A single methionine on the target, an HTH iclR-type domain-containing protein, lay against two heavy-chain loops of the starting antibody Fv. The rest of the modelled site mixed nonpolar side chains with arginines and acidic residues. All structures and binding outcomes described here were computed, and none came from an assay.

Target sequence: MTACHRNTQLSVQIRQILETVPESALPMTYQQLAEALALEPPRTIQRVALTLEELMREDAEQGRPFIAALVVSRQGEGLPAMGFFDLAVELERFPSDPAQYAEAYLAEFRQAMAQRG

Starting Fv: VH: QVQLVESGGGVVRPGRSLRLSCAASGFDLSYYPMNWVRQAPGKGLEWVAYIKKDGITKYYRDSVKGRFTISRDDSKNTLYLQMNSLRTEDTAVYYCARDAASPGDDDDAPNQISVWGLGTTVTVSS VL: DIVMTQSPLSLSVTPGEPASISCRSSQSLSESEELKYLDWYLQKPGHSPQLLIYLASRRASGVPDRFSGSGSGTEYTLKISRVEAEDVGVYYCMQNLQFPRTFGQGTKLEIK

Here is the predicted structure of the unmutated complex.
Amino acid sequence: MTACHRNTQLSVQIRQILETVPESALPMTYQQLAEALALEPPRTIQRVALTLEELMREDAEQGRPFIAALVVSRQGEGLPAMGFFDLAVELERFPSDPAQYAEAYLAEFRQAMAQRG
Amino acid sequence: QVQLVESGGGVVRPGRSLRLSCAASGFDLSYYPMNWVRQAPGKGLEWVAYIKKDGITKYYRDSVKGRFTISRDDSKNTLYLQMNSLRTEDTAVYYCARDAASPGDDDDAPNQISVWGLGTTVTVSS
Amino acid sequence: DIVMTQSPLSLSVTPGEPASISCRSSQSLSESEELKYLDWYLQKPGHSPQLLIYLASRRASGVPDRFSGSGSGTEYTLKISRVEAEDVGVYYCMQNLQFPRTFGQGTKLEIK
């Protein structure tokens, strides 16, 4: 509830939320996730997104689908923010051609959803 | 290939103006907050200005506030720095610099500077 | 303004040996265990700066794993486990917590 009083890392809390919310609540927006974490200003969206990038590195290292694929931009037509794609390309998980991002993302989203089960 | 190339530097007298341009290639400028960072001869790095993706929200170091204007034209993939009332203290190499993409729905806070331009030299001397 | 102080300002290292550069901030840069708003840059001679480390400990793309960052609060450290000739240049820390963004004064690394 009060995230700042727990010693649980933000990354662990985010993973727990995304693994346990009903399928009908996914994808979540960055704002919705910040609200679910009860984050207080400042930098709430940035803190969520930067922590999601930490999770992407963990997932890539372990060969797992990106759990961050379950979080999308309110403005991005059902896609994550550009930082997700920049990092996915850096981690050699996505093609570098932006024209291919939406297709790669959809496949990743489906894998991340399936991994929840 | 992601690249930033600055132009418009030169030698001018104090009180004059210069306009720097920064041409971005290999990526769409509209997704990234942008900066100008300068380095005086033999000195360290000094942040100058920042502009959000919206093209409206801008921040400046105090010593250039009111004299310098950062702007962007995303349709031309170009960043600008208008420098008015130049002083000898403004003498430096000026770097165009791209922040990492906004990690969410807004960019209220700075991110790491992930891409740096080649730099353009501005010399202000009498 | 957050003042960033680096030490040492100059460092001469035998190839293959470790190096350590400290950066101290005038106020805490830590928001949580995961979020520490301190970046490291390297400027090689004759070149533009390049990002090495962000969020205190995360290596940027293409940066060798001999580079590592650590720290919290007001104290941060960049370590190079085995210095190579291509590591020569000036290292800068920068705080990324608030505007104006501010750099340390730089640490020049040279090879003995």

Antibody residues are labelled HC (heavy chain) or LC (light chain) and numbered sequentially along each chain. Residues without a chain label belong to the target. Each design was built on, and compared with, the best one so far, called the template.

## Design 1: HC Y32S

HC Y32, in CDR-H1, rested against target D86 and hydrogen-bonded to it. When serine was put in its place, predicted binding fell sharply.

The variant could not be placed reliably on the target, so its contacts were unknown. Serine keeps a hydroxyl, but probably lacked the reach and the ring surface to engage D86.

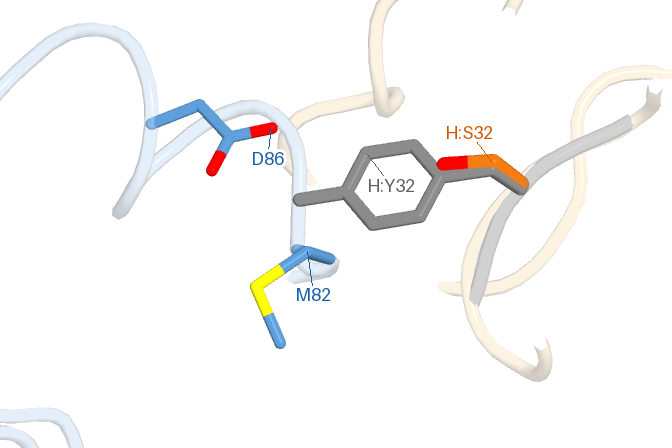
HC Y32S laid onto the template's pose near M82 and D86, with the old side chain gray, the new one orange and target residues blue. The close-ups each come from a single predicted structure, whose polar contacts are dashed; the text follows the consensus of the predictions, so the two can differ.

## Design 2: HC P103F and LC N96S

HC P103, in CDR-H3, lay against target Q46 and A49, while LC N96, in CDR-L3, only grazed R43. The variant with phenylalanine and serine at these positions far outperformed the template in predicted binding and replaced it.

HC F103 nestled among A49, L52, E53, M56, G83, F84 and L87, and its backbone hydrogen-bonded to target Y30. The pose shifted, adding a bond between the backbones of HC S102 and target G83, while HC P110 lost its bond to Q46 and LC E31 its salt bridge to R47. LC S96 made no lasting contact. An aromatic ring filling a largely hydrophobic pocket was the likeliest explanation, although the two mutations were not tested apart.

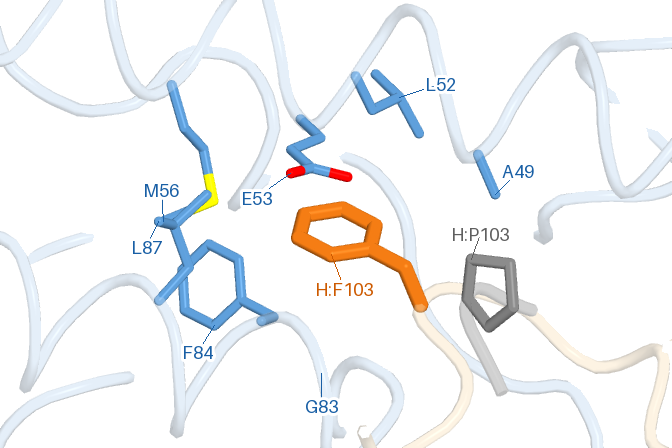
HC P103F with target A49, L52, E53, M56, G83, F84 and L87.

## Design 3: LC S32T

LC S32, in CDR-L1, had no consistent contact with the target and was changed to threonine. The computed binding outlook was positive, and this design became the template.

LC T32 brushed P42 and R47, and neighbouring LC E31 now leaned on R43. The added methyl group may have supplied a little surface or steadied the loop, but such light contacts explained the gain only in part.

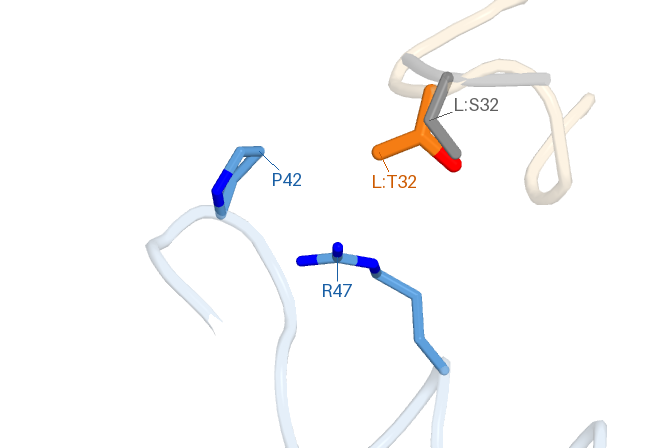
LC S32T with target P42 and R47.

## Design 4: HC Y31S and HC A101G

HC Y31 in CDR-H1 and HC A101 in CDR-H3 both pressed on the target methionine, M82. With serine and glycine adopted there, the target was predicted to be held far more weakly.

No dependable pose emerged. Removing a ring and a methyl group probably stripped M82 of its nonpolar partners, and glycine may also have loosened CDR-H3. The loss could not be assigned to either mutation alone.

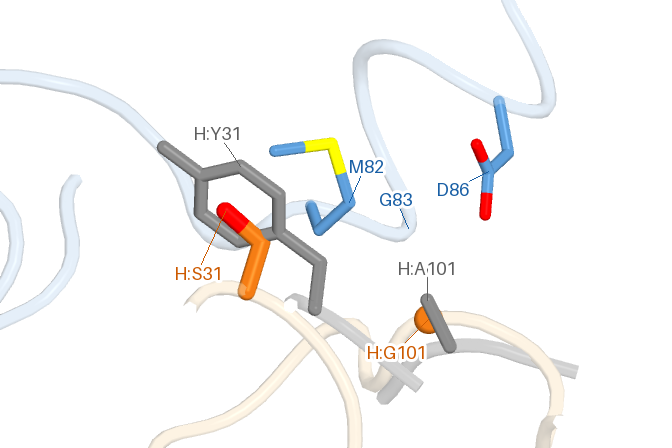
HC A101G and HC Y31S with target M82, G83 and D86.

## Design 5: HC S30R

HC S30, in CDR-H1, made no lasting contact with the target. Changing it to arginine seemed not to matter for predicted binding, and the template was kept.

The arginine found no partner either. Even beside an interface residue, extra length and charge apparently offered nothing without target surface within reach.

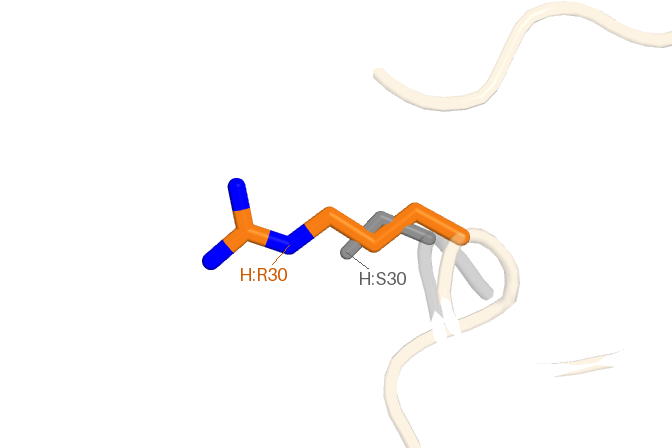
HC S30R, with no target residue close enough to be drawn.

## Design 6: HC A109T and LC R58G

HC A109, in CDR-H3, touched target Q46. LC R58, in CDR-L2, lay on L50 and formed a salt bridge with E54, but also sat near the like charge of R6. When threonine and glycine were introduced, predicted binding stayed flat, and neither was retained.

HC T109 hydrogen-bonded to Q46, whereas LC G58 lost touch with the target, and the salt bridge from HC D106 to R43 disappeared. The new bond and the relief of repulsion may have offset the losses, or none of these contacts may have mattered much.

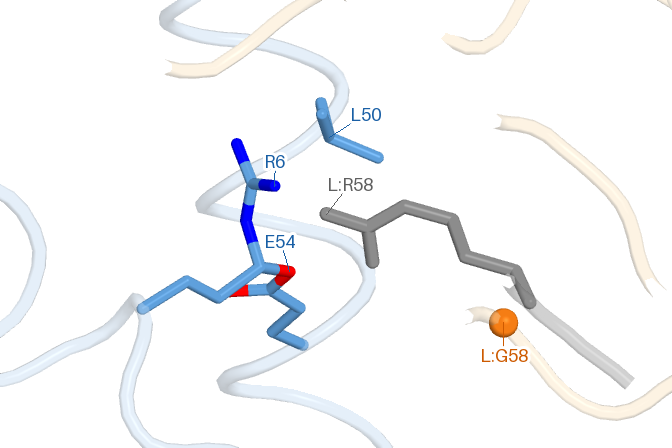
LC R58G with target R6, L50 and E54.

## Design 7: HC F103I and LC Y54D

HC F103 occupied the pocket lined by target L52, M56, F84 and L87, and the framework residue LC Y54 hydrogen-bonded to E53. The variant carrying isoleucine and aspartate underperformed the template in modelled binding.

HC I103 reached only A49 and E53, LC D54 made no stable contact, and LC R58 switched its salt bridge from E54 to E53. Isoleucine was probably too short to fill the pocket, and aspartate a poor partner for acidic E53. Either or both could have caused the decline.

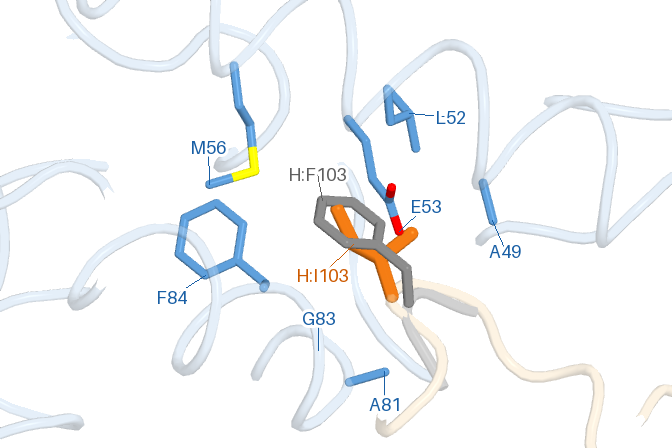
HC F103I with target A49, L52, E53, M56, A81, G83 and F84.

## Design 8: HC Y31D and HC A109V

HC Y31, which lay on target M82, became aspartate, and HC A109, which touched Q46, became valine. The predicted outlook for binding was negative.

HC D31 still met M82, while HC V109 contacted R43 instead of Q46. A small charged group is generally a poorer neighbour for methionine than an aromatic ring, so the contact may have survived with less value. The valine could also have contributed.

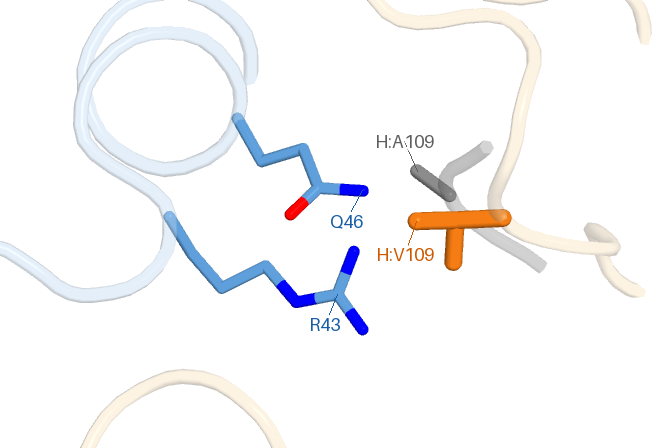
HC A109V with target R43 and Q46.

## Design 9: HC S102G and LC L35F

HC S102, in CDR-H3, bonded through its backbone to target G83, and LC L35, in CDR-L1, rested on R43, Q46 and R47. With glycine and phenylalanine in their places, the target was expected to be held about as tightly, so the template stood.

HC G102 kept the backbone bond, which needs no side chain. LC F35 lay against R47 and L50, and HC D106 lost its salt bridge to R43. The interface appeared to have traded one set of contacts for another of similar worth.

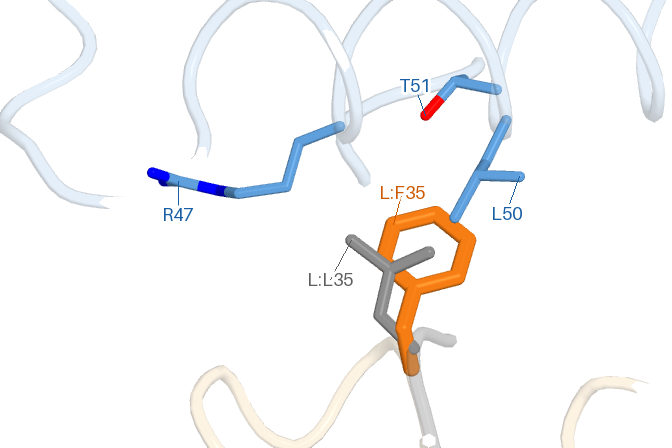
LC L35F with target R47, L50 and T51, the old binder laid onto the new pose.

## Design 10: LC S57M and LC R58M

In CDR-L2, LC S57 skimmed target R6, while LC R58 touched L50 and paired with E54. Turning both into methionine appeared to make no difference to computed binding, and the pair was left behind.

LC M57 contacted C4 and R6, LC M58 lay on L50 and E54, and LC E34 gained hydrogen bonds to R6 and N7. As in design 6, the salt bridge to E54 seemed dispensable, at least when other contacts formed.

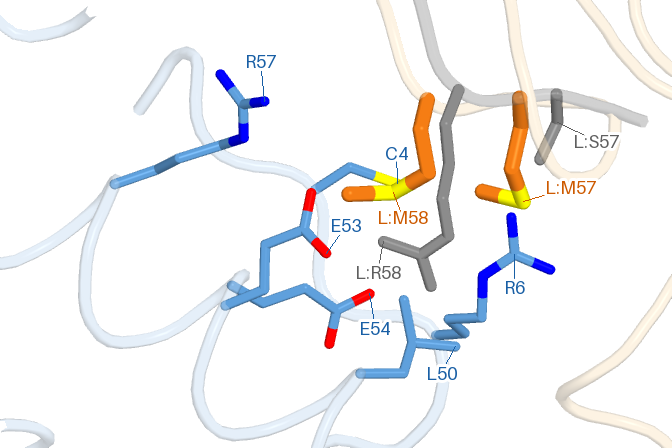
LC R58M and LC S57M with target C4, R6, L50, E53, E54 and R57.

## Design 11: HC G104Q

HC G104, next to the phenylalanine in CDR-H3, lightly touched target Y30, I45, A49 and A81. When glutamine replaced it, predicted binding went down.

HC Q104 pressed against Y30, I45 and A49, but the rest of the loop gave up contacts: HC D105 with Y30, HC D106 with R43 and HC A109 with Q46. Glycine's small size or backbone freedom probably let the loop seat properly, an advantage that the new contacts did not repay.

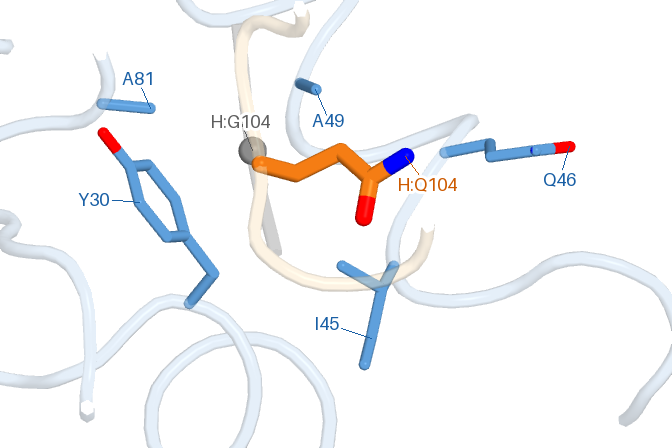
HC G104Q with target Y30, I45, Q46, A49 and A81.

## Design 12: HC D106E and LC E31A

HC D106 in CDR-H3 and LC E31 in CDR-L1 each formed a salt bridge with target R43, and HC D106 also touched I45. The variant with glutamate and alanine paralleled the template in predicted binding and was not carried forward.

Both bridges vanished. HC E106 only grazed I45, LC A31 only grazed P42 and R43, and LC Y37 came to rest on R43. Surface charge pairs compete with water, which may explain why these were so easily spared.

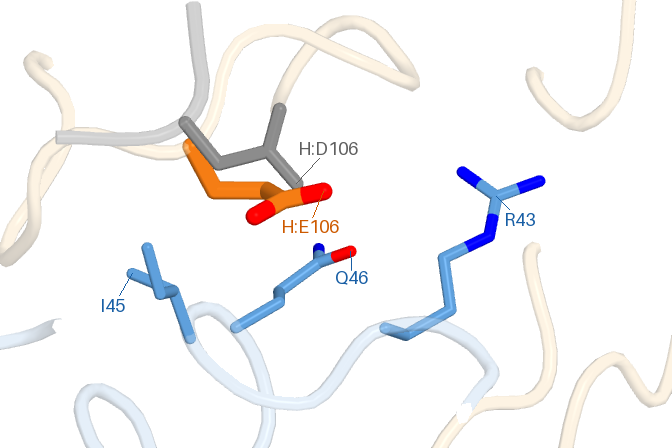
HC D106E with target R43, I45 and Q46.

## Design 13: LC S61H

LC S61, in CDR-L2, sat against target E90 and was changed to histidine. The modelled binding outlook was neutral, leaving the template unchanged.

LC H61 touched the same glutamate and nothing new, so the larger side chain apparently had little to add.

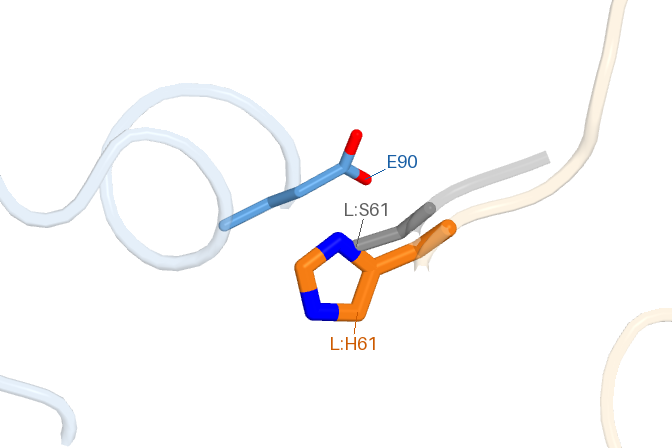
LC S61H with target E90.

## Design 14: HC D99E and LC L55V

HC D99, at the base of CDR-H3, had no regular target contact, and LC L55, in CDR-L2, lay on L50. With glutamate and valine adopted, the target was predicted to be held more tightly, and this design became the template.

HC E99 remained out of contact, and LC V55 still met L50. Elsewhere, LC Y54 settled against E53 and hydrogen-bonded to R57, LC E34 leaned on R47, and LC Y37 lost its bond to Q46. A small resettling of the light chain may have helped, but the contacts did not reveal which mutation was responsible.

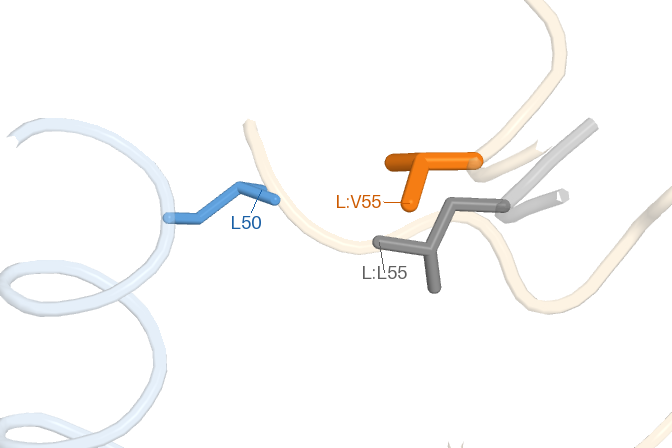
LC L55V with target L50.

## Design 15: HC A101G and LC L35Y

HC A101 touched target M82, and LC L35 lay across R43, Q46 and R47. Replacing them with glycine and tyrosine seemed to hurt predicted binding severely.

HC G101 left M82 and made a backbone hydrogen bond to D86, while HC Y32 picked up contact with M82. LC Y35 kept only Q46. Both designs containing HC A101G fared very poorly, and design 9 had tolerated a ring at LC position 35. Suspicion therefore fell on the missing alanine methyl, though that mutation was never tested alone.

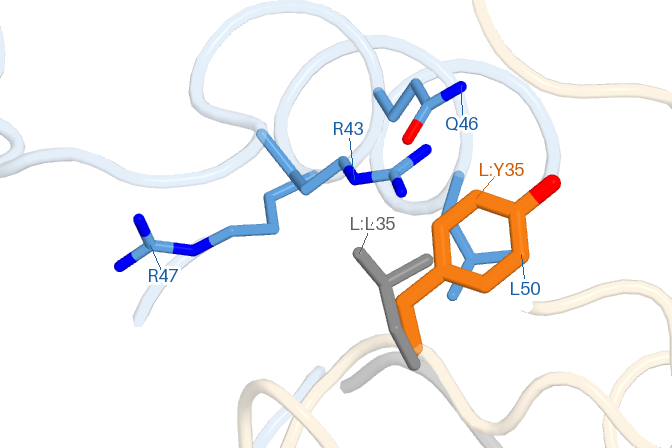
LC L35Y with target R43, Q46, R47 and L50.

## Design 16: LC R59G

LC R59, in CDR-L2, made only glancing contact with target R57. When it was cut back to glycine, computed binding stayed level, and the template was retained.

LC G59 still brushed R57, suggesting that the long side chain had contributed little.

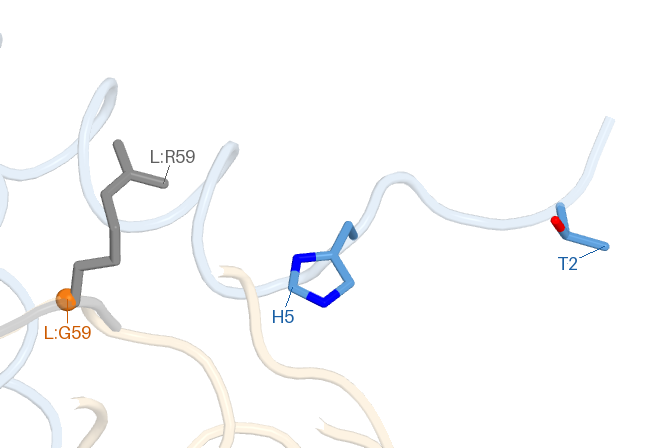
LC R59G with target T2 and H5.

## Design 17: HC D106S

In the current template, HC D106 only skirted target R43, I45 and Q46. The serine variant roughly matched the template in predicted binding and did not displace it.

HC S106 sat more closely against I45 and Q46. Together with design 12, this suggested that the position needed neither a negative charge nor a bridge to R43.

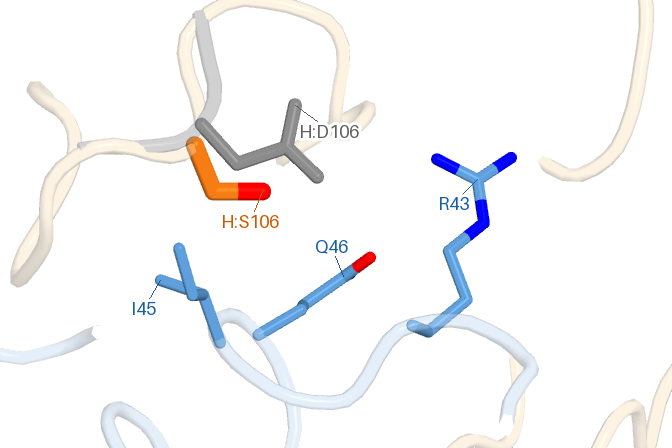
HC D106S with target R43, I45 and Q46.

## The resulting Fv

The best design overall was design 14, which carried HC D99E, HC P103F, LC S32T, LC L55V and LC N96S. Its predicted binding was far better than that of the starting Fv, and its interface was modelled with confidence.

Final Fv: VH: QVQLVESGGGVVRPGRSLRLSCAASGFDLSYYPMNWVRQAPGKGLEWVAYIKKDGITKYYRDSVKGRFTISRDDSKNTLYLQMNSLRTEDTAVYYCAREAASFGDDDDAPNQISVWGLGTTVTVSS VL: DIVMTQSPLSLSVTPGEPASISCRSSQSLSETEELKYLDWYLQKPGHSPQLLIYVASRRASGVPDRFSGSGSGTEYTLKISRVEAEDVGVYYCMQSLQFPRTFGQGTKLEIK

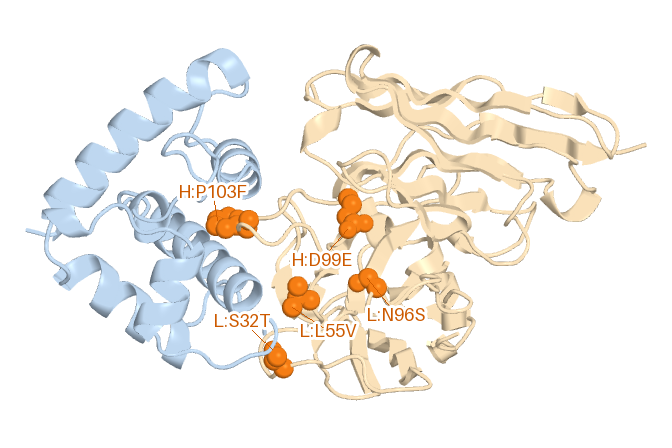
The final complex, with the target pale blue, the binder pale orange and the side chains that differ from the start as orange spheres.

Above all, the predictions favored a large aromatic side chain at HC position 103, reaching the pocket of target L52, M56, F84 and L87, with glycine beside it at HC position 104. They also favored keeping HC Y32 to hydrogen-bond with D86, and the nonpolar surfaces of HC Y31 and HC A101 against M82. On the light chain, the preferred arrangement had LC T32 near P42 and R47, LC Y54 bonding to E53 and R57, and a compact LC V55 on L50, although the valine's gain came together with HC D99E.

The salt bridges to R43 and E54 appeared replaceable, and HC positions 30 and 106 and LC positions 59 and 61 tolerated the changes tried. The designs to avoid, by these predictions, were those that shrank the residues facing M82 and D86, added bulk at HC position 104, or gave up the rings of HC F103 and LC Y54 together.